Scientist: The target is a ZAD domain-containing protein from Aphidini: MPQRVMSDDMVVPINYLDLCRICLAEDHLSDILMFGETSIQWIKDIKTYFNVQLQFNDHKSTKLCRRCINKIESWRRDMRYAVNSQIIIDFFDRRVQSEMGINVEED

The starting antibody Fv, numbered sequentially along each chain, is: VH: QVQLVQSGAEVKKPGASVKVSCKASGYTFTLELVSWVRQAPGQGLEWMGWIIFNFGITNYAQKLQGRVTMTTDTSTSTAYMELRSLRSDDTAVYYCARYYEEDGEPKYLWGRGTLVTVSS VL: DIQMTQSPSSVSASVGDRVTITCRASQGIYERLAWYQQKPGKAPKLLIYAADILESGVPSRFSGSGSGTDFTLTISSLQPEDFATYYCQQTWPGPKTFGGGTKVEIK

The predicted pose of the binder on its target:
């Protein structure tokens, strides 16, 4: 059980490659390079969501904790939901403009 | 147009080894991930493992660990799967599949399969 | 390893019927599930990825749903060309296990 995070007397793990790349957690780590296709997708997601460049030839930790993985997966679900909602909203908007006699511009 | 061309059918005796190739035809480019999947006659699909083409990072199905080796040759855009100590229940069609993304959409390009028959 | 339990193992249905195929994962896999169609003598063909996103060129009568552990492939109005075997595949952890398959036979 970790006792401290971010202090002058903090114990730094001997192998920093066993820290979550995002939040420095030490438990429940997954090597995200070992998930095949999902690894390729997660590298892009980690760059987009966390602005962290993680690579297959990385010299830093390639591990994420369960909490940080959950954040990425929840974010992906939310983005998909938002995209689908925009399709519906666009349909509503076109319907309202047509019924009000407003010409829809083509561009 | 990129296609995956697999090596021809093979007949082997128990205890032998087989090495199946999977080559991307067309202009050479980096394959990101190649997966190997086999299917015994009348059976379902069985994932064997994958290899990250440019880095040689592999992951094998547990039941095949120790008997399978996956490699790549970047100069020829070819992936290889070698299965050793063959048994009769290794008789199957062996597929390679290339994962890549095009305009943000995941794509899978499948080879036509390679029949490997293991018989006495 | 994550076990994928697919049901039913086979179904006989008439053209125009709604067909539902289910897949259960032994642990949570978020939306990391793909559906494949395979016809005799052919390589598998991806139908759906990320649980509910149709691959380009796949007819809209195919739909996927689910998250976590329970997933469904639905064919809303079965056509003669839909005679095939369908597989789910989890794409979350390193082993990319397939379900046992569902053979759809058209009466």
């Amino acid at each position: 059980m970790p006792q401290r995070v971010m202090s002058d007397d903090m114990v730094v793990p001997i192998n920093y490659l066993d820290l979550c790349r995002i939040c420095l957690a030490e438990d429940h780590l997954s090597d995200i390079l070992m998930f095949g296709e999902t690894s390729i997708q997660w590298i892009k997601d980690i760059k987009t969501y966390f602005n962290v460049q993680l690579q297959f030839n990385d010299h830093k930790s390639t591990k994420l904790c369960r909490r940080c993985i959950n954040k990425i997966e929840s974010w992906r679900r939310d983005m998909r939901y938002a995209v689908n909602s925009q399709i519906i909203i666009d349909f509503f908007d076109r319907r309202v403009q047509s019924e009000m006699g407003i010409n829809v511009e083509e561009d | 147009q990129v296609q995956l061309v697999q090596s021809g059918a093979e007949v082997k005796k128990p205890g032998a080894s087989v090495k199946v190739s999977c080559k991307a035809s067309g202009y050479t480019f980096t394959l990101e991930l190649v997966s190997w999947v086999r299917q015994a006659p009348g059976q379902g699909l069985e994932w064997m493992g994958w290899i990250i083409f440019n880095f040689g990072i592999t992951n094998y199905a547990q039941k095949l660990q120790g008997r399978v080796t996956m490699t790549t040759d970047t100069s020829t855009s070819t992936a290889y799967m070698e299965l050793r100590s063959l048994r009769s229940d290794d008789t199957a069609v062996y597929y390679c599949a290339r994962y890549y993304e095009e305009d943000g959409e995941p794509k899978y390009l499948w080879g036509r399969g390679t029949l490997v028959t293991v018989s006495s | 390893d994550i076990q994928m339990t697919q049901s039913p193992s086979s179904v006989s249905a008439s053209v125009g019927d709604r067909v539902t195929i289910t897949c259960r994962a032994s642990q949570g896999i978020y939306e990391r599930l793909a559906w494949y169609q395979q016809k005799p003598g052919k390589a598998p063909k991806l139908l759906i990825y990320a649980a509910d996103i149709l691959e380009s060129g796949v007819p809209s009568r195919f739909s996927g749903s689910g998250s976590g552990t329970d997933f469904t492939l639905t064919i809303s109005s079965l056509q003669p060309e839909d005679f095939a075997t369908y597989y789910c595949q989890q794409t979350w952890p390193g082993p990319k296990t397939f379900g046992g398959g569902t053979k759809v036979e058209i009466k």

Colleague: Every structure and every verdict on binding here comes from prediction, not measurement.

Scientist: Light-chain Pro93, in CDR-L3, only grazes target Phe35. What does P93E do?

Colleague: It gives a predicted gain and enters the parent sequence. Glu93 rests against target Phe35, as light-chain Trp92 now does, while light-chain Lys96 forms a salt bridge with target Glu37. This closer fit may outweigh a lost hydrogen bond from heavy-chain Tyr108 to that glutamate.

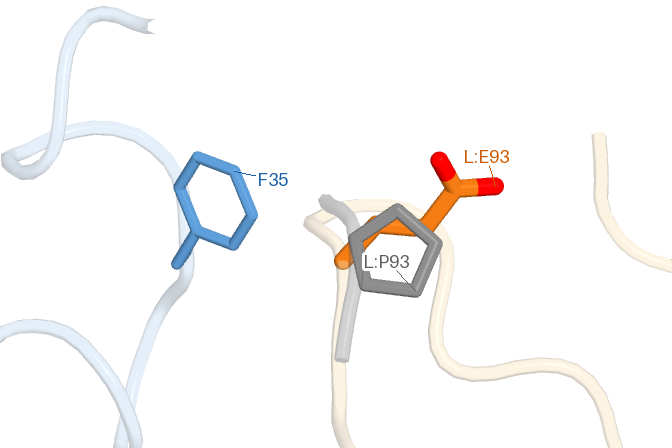
Light-chain P93E beside target Phe35, with the old side chain gray, the new one orange and target residues blue. Throughout, dashed lines are the polar contacts of just the one model drawn; the text goes by what most predictions agree on, which may be fewer bonds.

Scientist: What about heavy-chain W50F with light-chain W92D? Trp50, in CDR-H2, covers target Met34, Phe35 and Gly36; Trp92 meets target Phe35, Trp42, Ile69 and Glu73.

Colleague: The predicted loss is large, so the parent sequence stays. Heavy-chain Phe50 keeps the same partners, but light-chain Asp92 hardly reaches target Phe35. Putting a small acid against a largely hydrophobic patch is the likelier cause, though the edits are not separated.

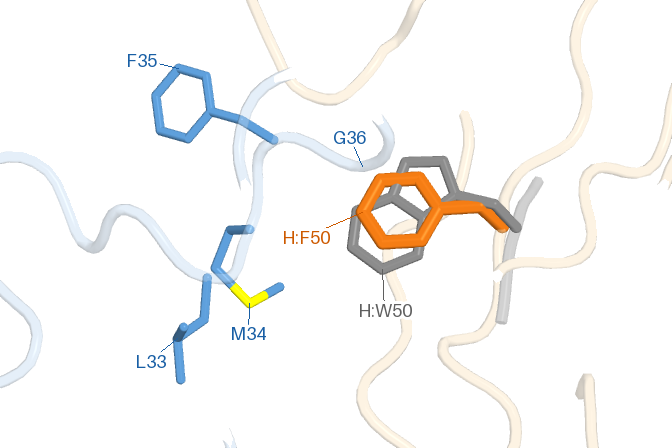
Heavy-chain W50F with target Leu33, Met34, Phe35 and Gly36.

Scientist: Suppose that light-chain tryptophan takes W92F instead, alongside heavy-chain F55Y, where Phe55 lies against target Phe56 and Asn57.

Colleague: The pair is computed to be favorable, and both edits carry forward. Heavy-chain Tyr55 retains those neighbors, while light-chain Phe92 keeps target Phe35 and Trp42 but leaves Ile69 and Glu73. The contacts do not explain the gain or show which edit supplies it.

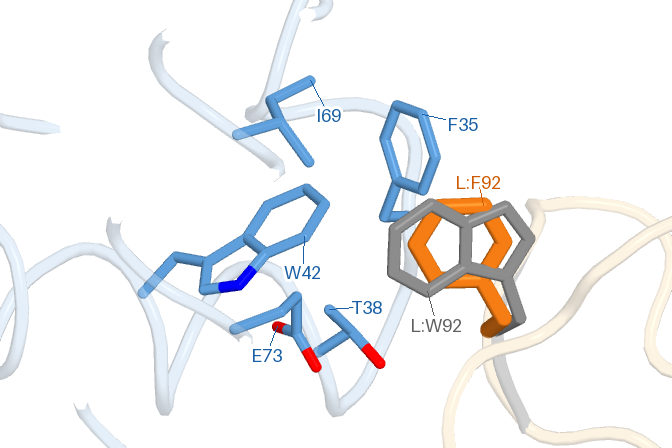
Light-chain W92F among target Phe35, Trp42, Ile69 and Glu73.

Scientist: Next come light-chain I53L and K96Y. Ile53, in CDR-L2, touches target Arg80; Lys96 pairs with target Glu37 and hydrogen-bonds to the backbone of target Phe35.

Colleague: This design is expected to be a weaker binder and is set aside. Leu53 still touches the arginine, and Tyr96 hydrogen-bonds to the target backbone from Phe35 to Glu37. Those bonds may not repay the missing salt bridge, although I53L could contribute.

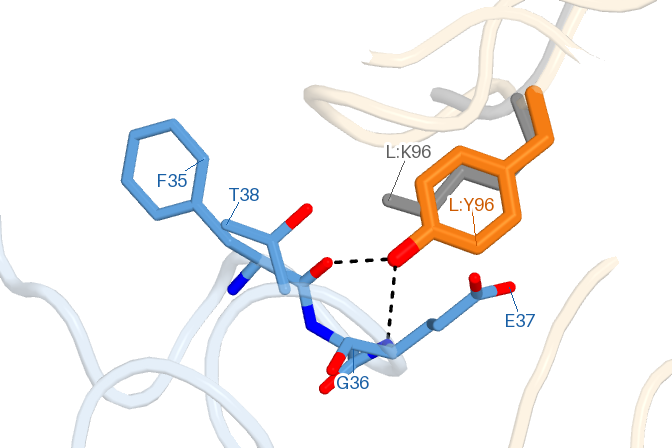
Light-chain K96Y beside target Phe35, Gly36, Glu37 and Thr38.

Scientist: And heavy-chain I52P with light-chain R32Q? Ile52 contacts target Phe56. Arg32, in CDR-L1, lies against target Thr38 and the similarly charged Arg76, hydrogen-bonds to Gln41 and forms a salt bridge with Glu73.

Colleague: A large predicted loss rules the pair out. Light-chain Gln32 hydrogen-bonds to target Gln41 and Glu73, without charge pairing. Heavy-chain Pro52 and Ile57 both lose hold of target Phe56, suggesting that proline disturbs CDR-H2, but either edit could be costly.

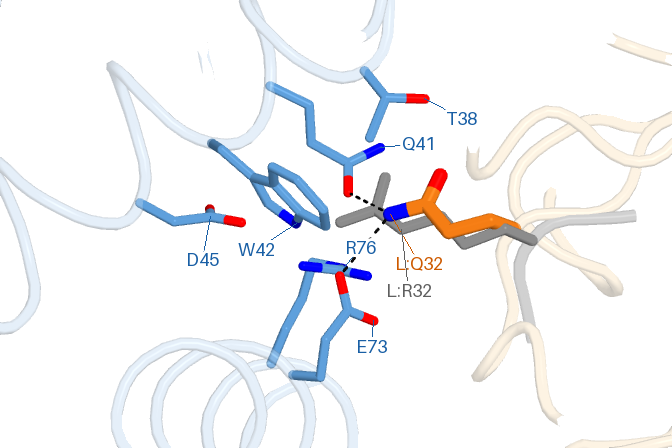
Light-chain R32Q with target Thr38, Gln41, Glu73 and Arg76.

Scientist: Heavy-chain Tyr99, in CDR-H3, sits against target Glu37 and Ile40 and hydrogen-bonds to Gln41. How does Y99G fare?

Colleague: It is computed to be strongly unfavorable and is dropped. Gly99 makes no lasting contact with the target. Removing the ring and hydroxyl probably leaves a gap, and glycine may also loosen the loop.

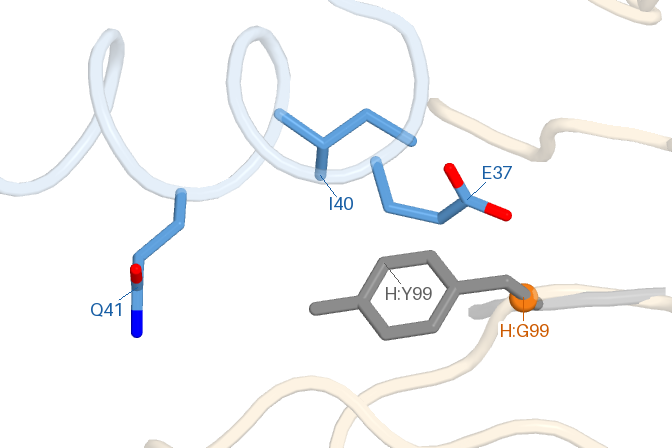
Heavy-chain Y99G with target Glu37, Ile40 and Gln41.

Scientist: What does light-chain R32H do alone, replacing the arginine that pairs with target Glu73 near Arg76?

Colleague: Predicted binding is about the same, so the parent sequence keeps arginine. His32 touches and hydrogen-bonds to target Thr38 and Glu73. These contacts, with less repulsion from target Arg76, may balance the lost salt bridge.

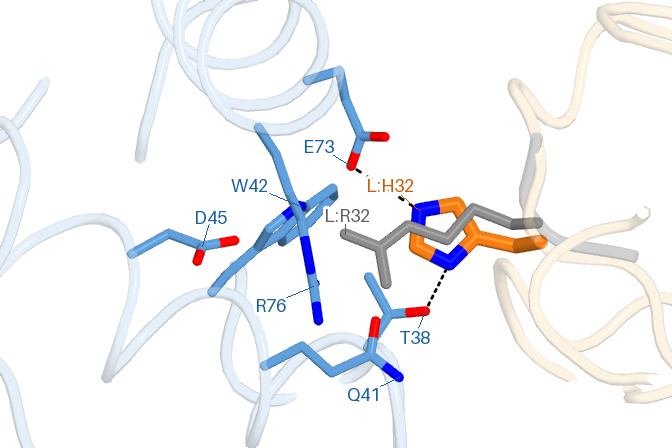
Light-chain R32H among target Thr38, Gln41, Glu73 and Arg76.

Scientist: Another design changes the same arginine through light-chain R32I and adds heavy-chain N59S, where Asn59 just brushes target Met34.

Colleague: That brings a predicted loss, and neither edit stays. Heavy-chain Ser59 remains peripheral, while light-chain Ile32 only skims target Thr38, Trp42, Glu73 and Arg76. Its side chain cannot hydrogen-bond, which probably suits this polar site poorly.

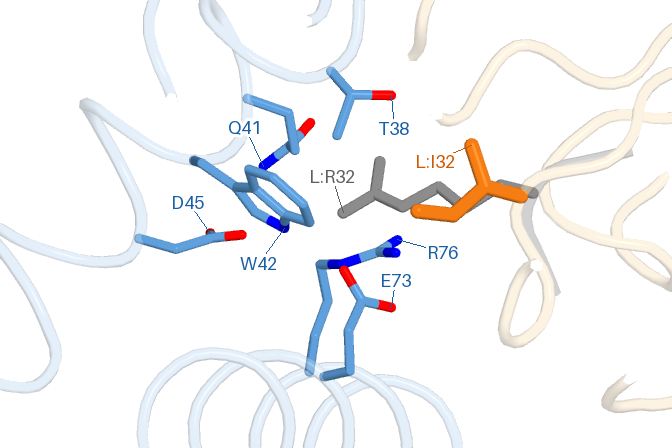
Light-chain R32I with target Thr38, Trp42, Glu73 and Arg76.

Scientist: How about heavy-chain Y55F and light-chain F92P? Tyr55 contacts target Phe56 and Asn57, and Phe92 contacts target Phe35 and Trp42.

Colleague: A much weaker binder is expected, leaving the parent sequence in place. Heavy-chain Phe55 holds the same partners, but light-chain Pro92 makes only glancing contacts. Losing the aromatic ring there is a plausible cause, though the heavy-chain reversion may share the cost.

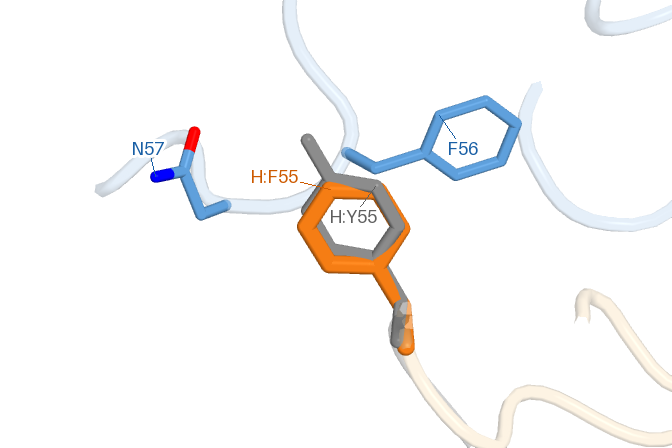
Heavy-chain Y55F beside target Phe56 and Asn57.

Scientist: Now heavy-chain S35D accompanies light-chain R32H. Ser35, in CDR-H1, has no consistent target contact, and Arg32 still pairs with target Glu73.

Colleague: Together they yield a predicted gain, and both join the parent sequence. Light-chain His32 now hydrogen-bonds to target Thr38, Gln41, Glu73 and Arg76. Since R32H alone is neutral, S35D appears to make the difference in this background. Its own contact does not explain why: heavy-chain Asp35 sits near target Glu37, where repulsion would be expected, so the effect may be indirect.

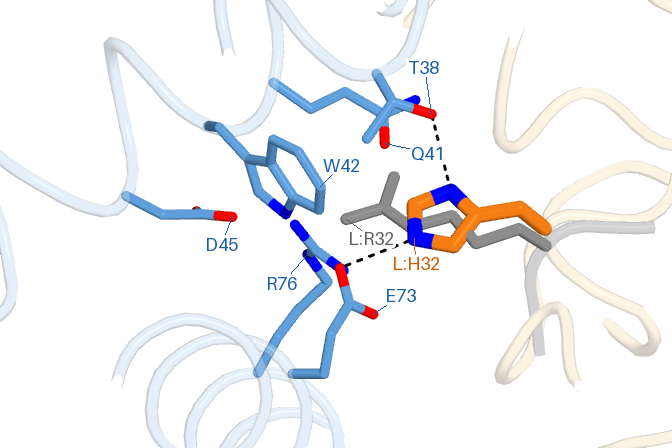
Light-chain R32H with target Thr38, Gln41, Glu73 and Arg76.

Scientist: What happens with light-chain Y30E and E93G? Tyr30 lies along target Ile69, Asn70 and Glu73, hydrogen-bonding to Asn70, while Glu93 rests on target Phe35.

Colleague: The combination is computed to be unfavorable and is discarded. Glu30 gains a salt bridge to target Arg77, but leaves Ile69 and Asn70 and sits against the negative Glu73. Gly93 scarcely meets target Phe35. Reduced packing at either position could account for the result.

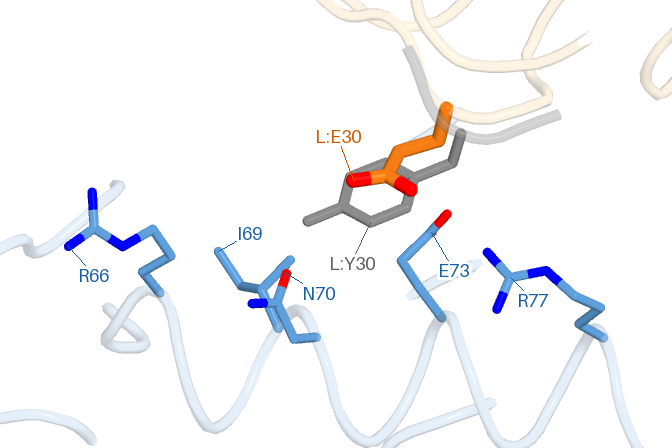
Light-chain Y30E near target Ile69, Asn70, Glu73 and Arg77.

Scientist: And if that tyrosine on the target helix changes alone, through light-chain Y30K?

Colleague: There is a predicted loss, so tyrosine stays. Lys30 forms a salt bridge with target Glu73 but gives up Ile69 and Asn70. A complementary charge seems insufficient to replace the broad ring and its hydrogen bond.

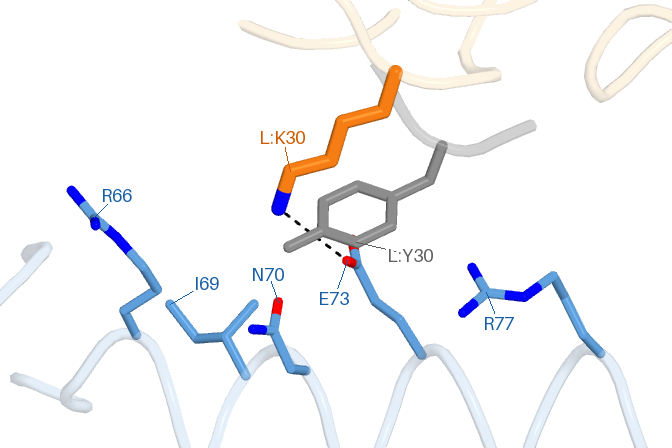
Light-chain Y30K near target Ile69, Asn70 and Glu73.

Scientist: Light-chain Phe92 now touches target Phe35, Thr38 and Trp42, with a backbone hydrogen bond to Thr38. What about F92V?

Colleague: Valine is expected to make a weaker binder and is not adopted. It retains only target Trp42. Hydrophobicity alone appears inadequate, probably because a short, branched side chain cannot span this patch.

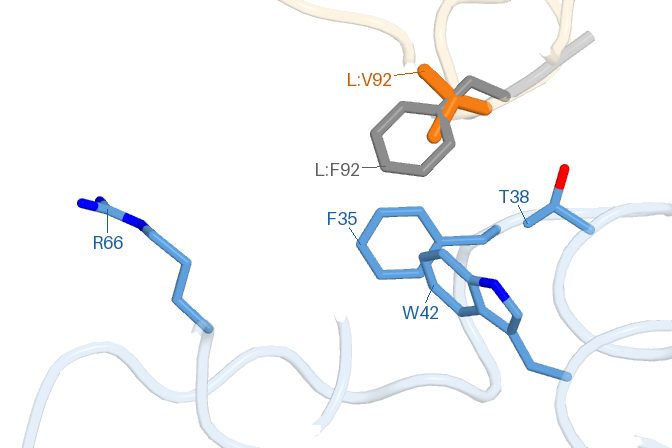
Light-chain F92V with target Phe35, Thr38 and Trp42.

Scientist: Light-chain Y30E with F92A replaces both the ring against target Ile69 and the ring against target Trp42. How does that design compare?

Colleague: It shows a large predicted loss, and the parent sequence stands. Glu30 has no stable target contact, and Ala92 merely brushes target Phe35 and Thr38. The antibody also shifts, with heavy-chain Leu31 and Ile52 leaving target Phe56. The rings may together help hold its orientation.

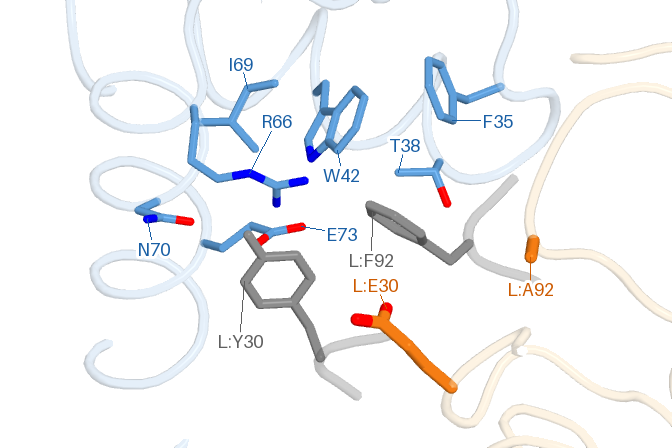
Light-chain F92A and Y30E with target Phe35, Trp42, Ile69 and Glu73.

Scientist: Heavy-chain Gly104, in CDR-H3, is just within reach of target Lys44. What does G104D change?

Colleague: The prediction is essentially level, so glycine remains. Asp104 does form a salt bridge with that lysine. Heavy-chain Glu101 already pairs with it, so another acid may add little.

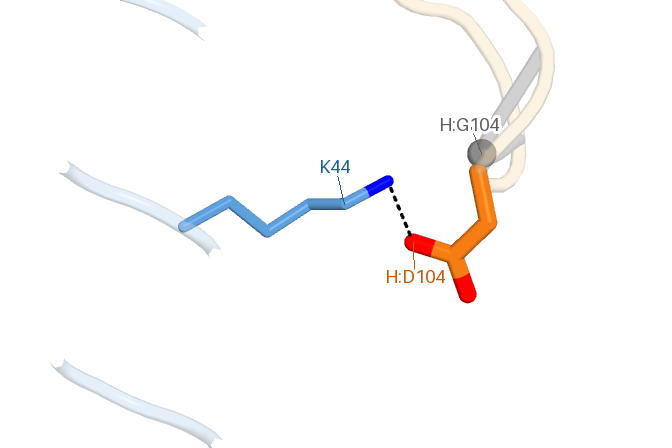
Heavy-chain G104D beside target Lys44.

Scientist: What of heavy-chain W50Y, where the tryptophan covers target Met34, Phe35 and Gly36?

Colleague: It is computed to be neutral and is not carried forward. Tyr50 lies against target Gly36 and hydrogen-bonds to its backbone, while heavy-chain Leu33 picks up target Glu37. These additions may offset the narrower coverage.

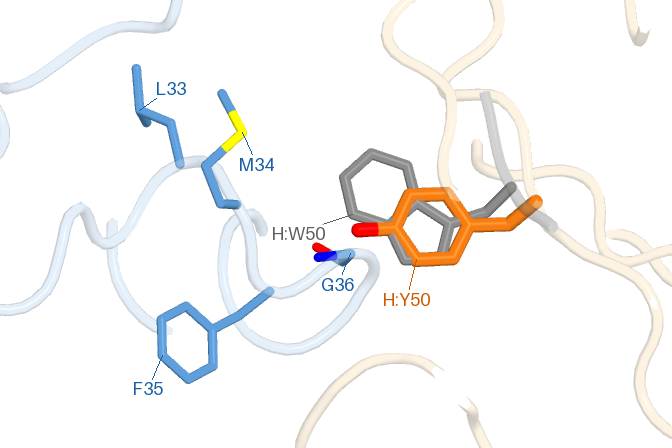
Heavy-chain W50Y with target Leu33, Met34, Phe35 and Gly36.

Scientist: Light-chain Ile53 leans on target Arg80. How does I53E fare?

Colleague: Expected binding hardly moves, and isoleucine is retained. Glu53 hydrogen-bonds to target Asn84 rather than pairing with the arginine, apparently exchanging contacts of similar worth.

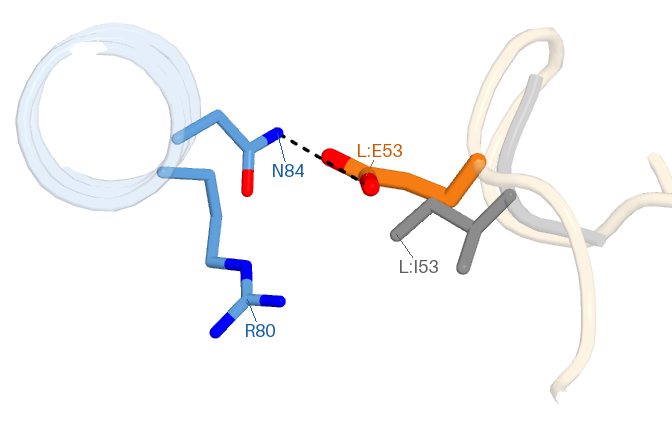
Light-chain I53E near target Arg80 and Asn84.

Scientist: And heavy-chain L31D with E101L? Leu31 touches target Ile40 and Phe56, and Glu101 has its salt bridge to target Lys44.

Colleague: No appreciable change is predicted, so neither is kept. Asp31 holds on to target Ile40, and Leu101 settles against target Ile40 and Lys44. New packing may compensate for what is lost, though opposing effects of the edits could be hidden.

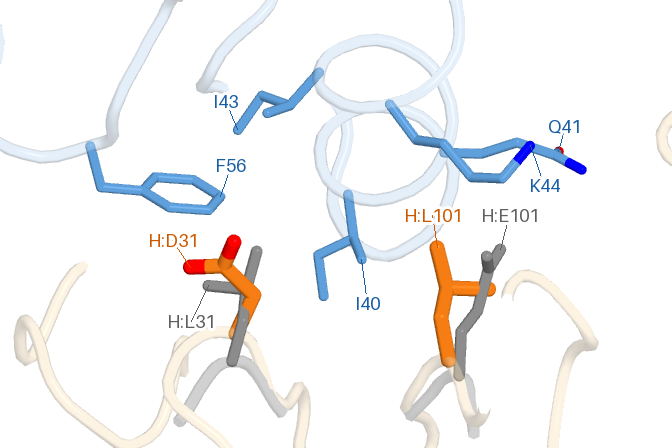
Heavy-chain L31D and E101L with target Ile40, Lys44 and Phe56.

Scientist: Which design is best overall?

Colleague: The one carrying heavy-chain S35D and F55Y with light-chain R32H, W92F and P93E. It is expected to be a much stronger binder than the start, and its interface is modelled with confidence: VH: QVQLVQSGAEVKKPGASVKVSCKASGYTFTLELVDWVRQAPGQGLEWMGWIIFNYGITNYAQKLQGRVTMTTDTSTSTAYMELRSLRSDDTAVYYCARYYEEDGEPKYLWGRGTLVTVSS VL: DIQMTQSPSSVSASVGDRVTITCRASQGIYEHLAWYQQKPGKAPKLLIYAADILESGVPSRFSGSGSGTDFTLTISSLQPEDFATYYCQQTFEGPKTFGGGTKVEIK

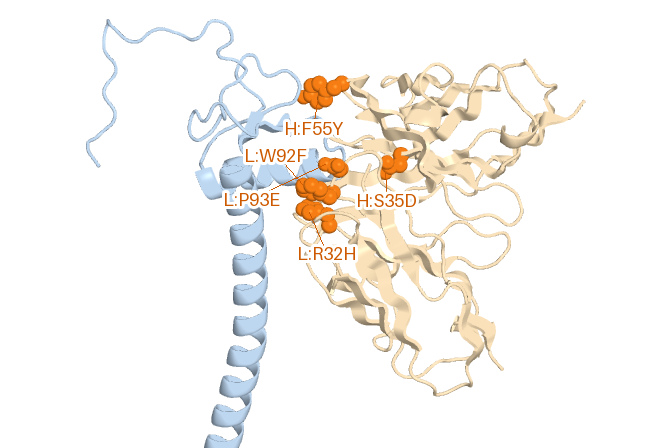
The whole final complex, with the target pale blue, the binder pale orange and side chains that differ from the start as orange spheres.

Scientist: So what does this target want from a binder?

Colleague: The predictions favor aromatic side chains at light-chain 92 against target Phe35 and Trp42, at light-chain 30 along target Ile69 and Asn70, and at heavy-chain 99 against target Glu37 and Ile40. They also favor a hydrogen-bonding residue at light-chain 32 facing target Glu73, particularly histidine together with heavy-chain Asp35, and glutamate over proline at light-chain 93. Paired edits suggest, less firmly, keeping light-chain Lys96 near target Glu37, and heavy-chain Ile52 and Tyr55 on target Phe56. Heavy-chain 50 accepts tryptophan or tyrosine.

They argue against small or charged replacements for the rings at light-chain 30 and 92, and against glycine at heavy-chain 99. A new salt bridge alone promises no predicted gain, least of all when it costs aromatic packing.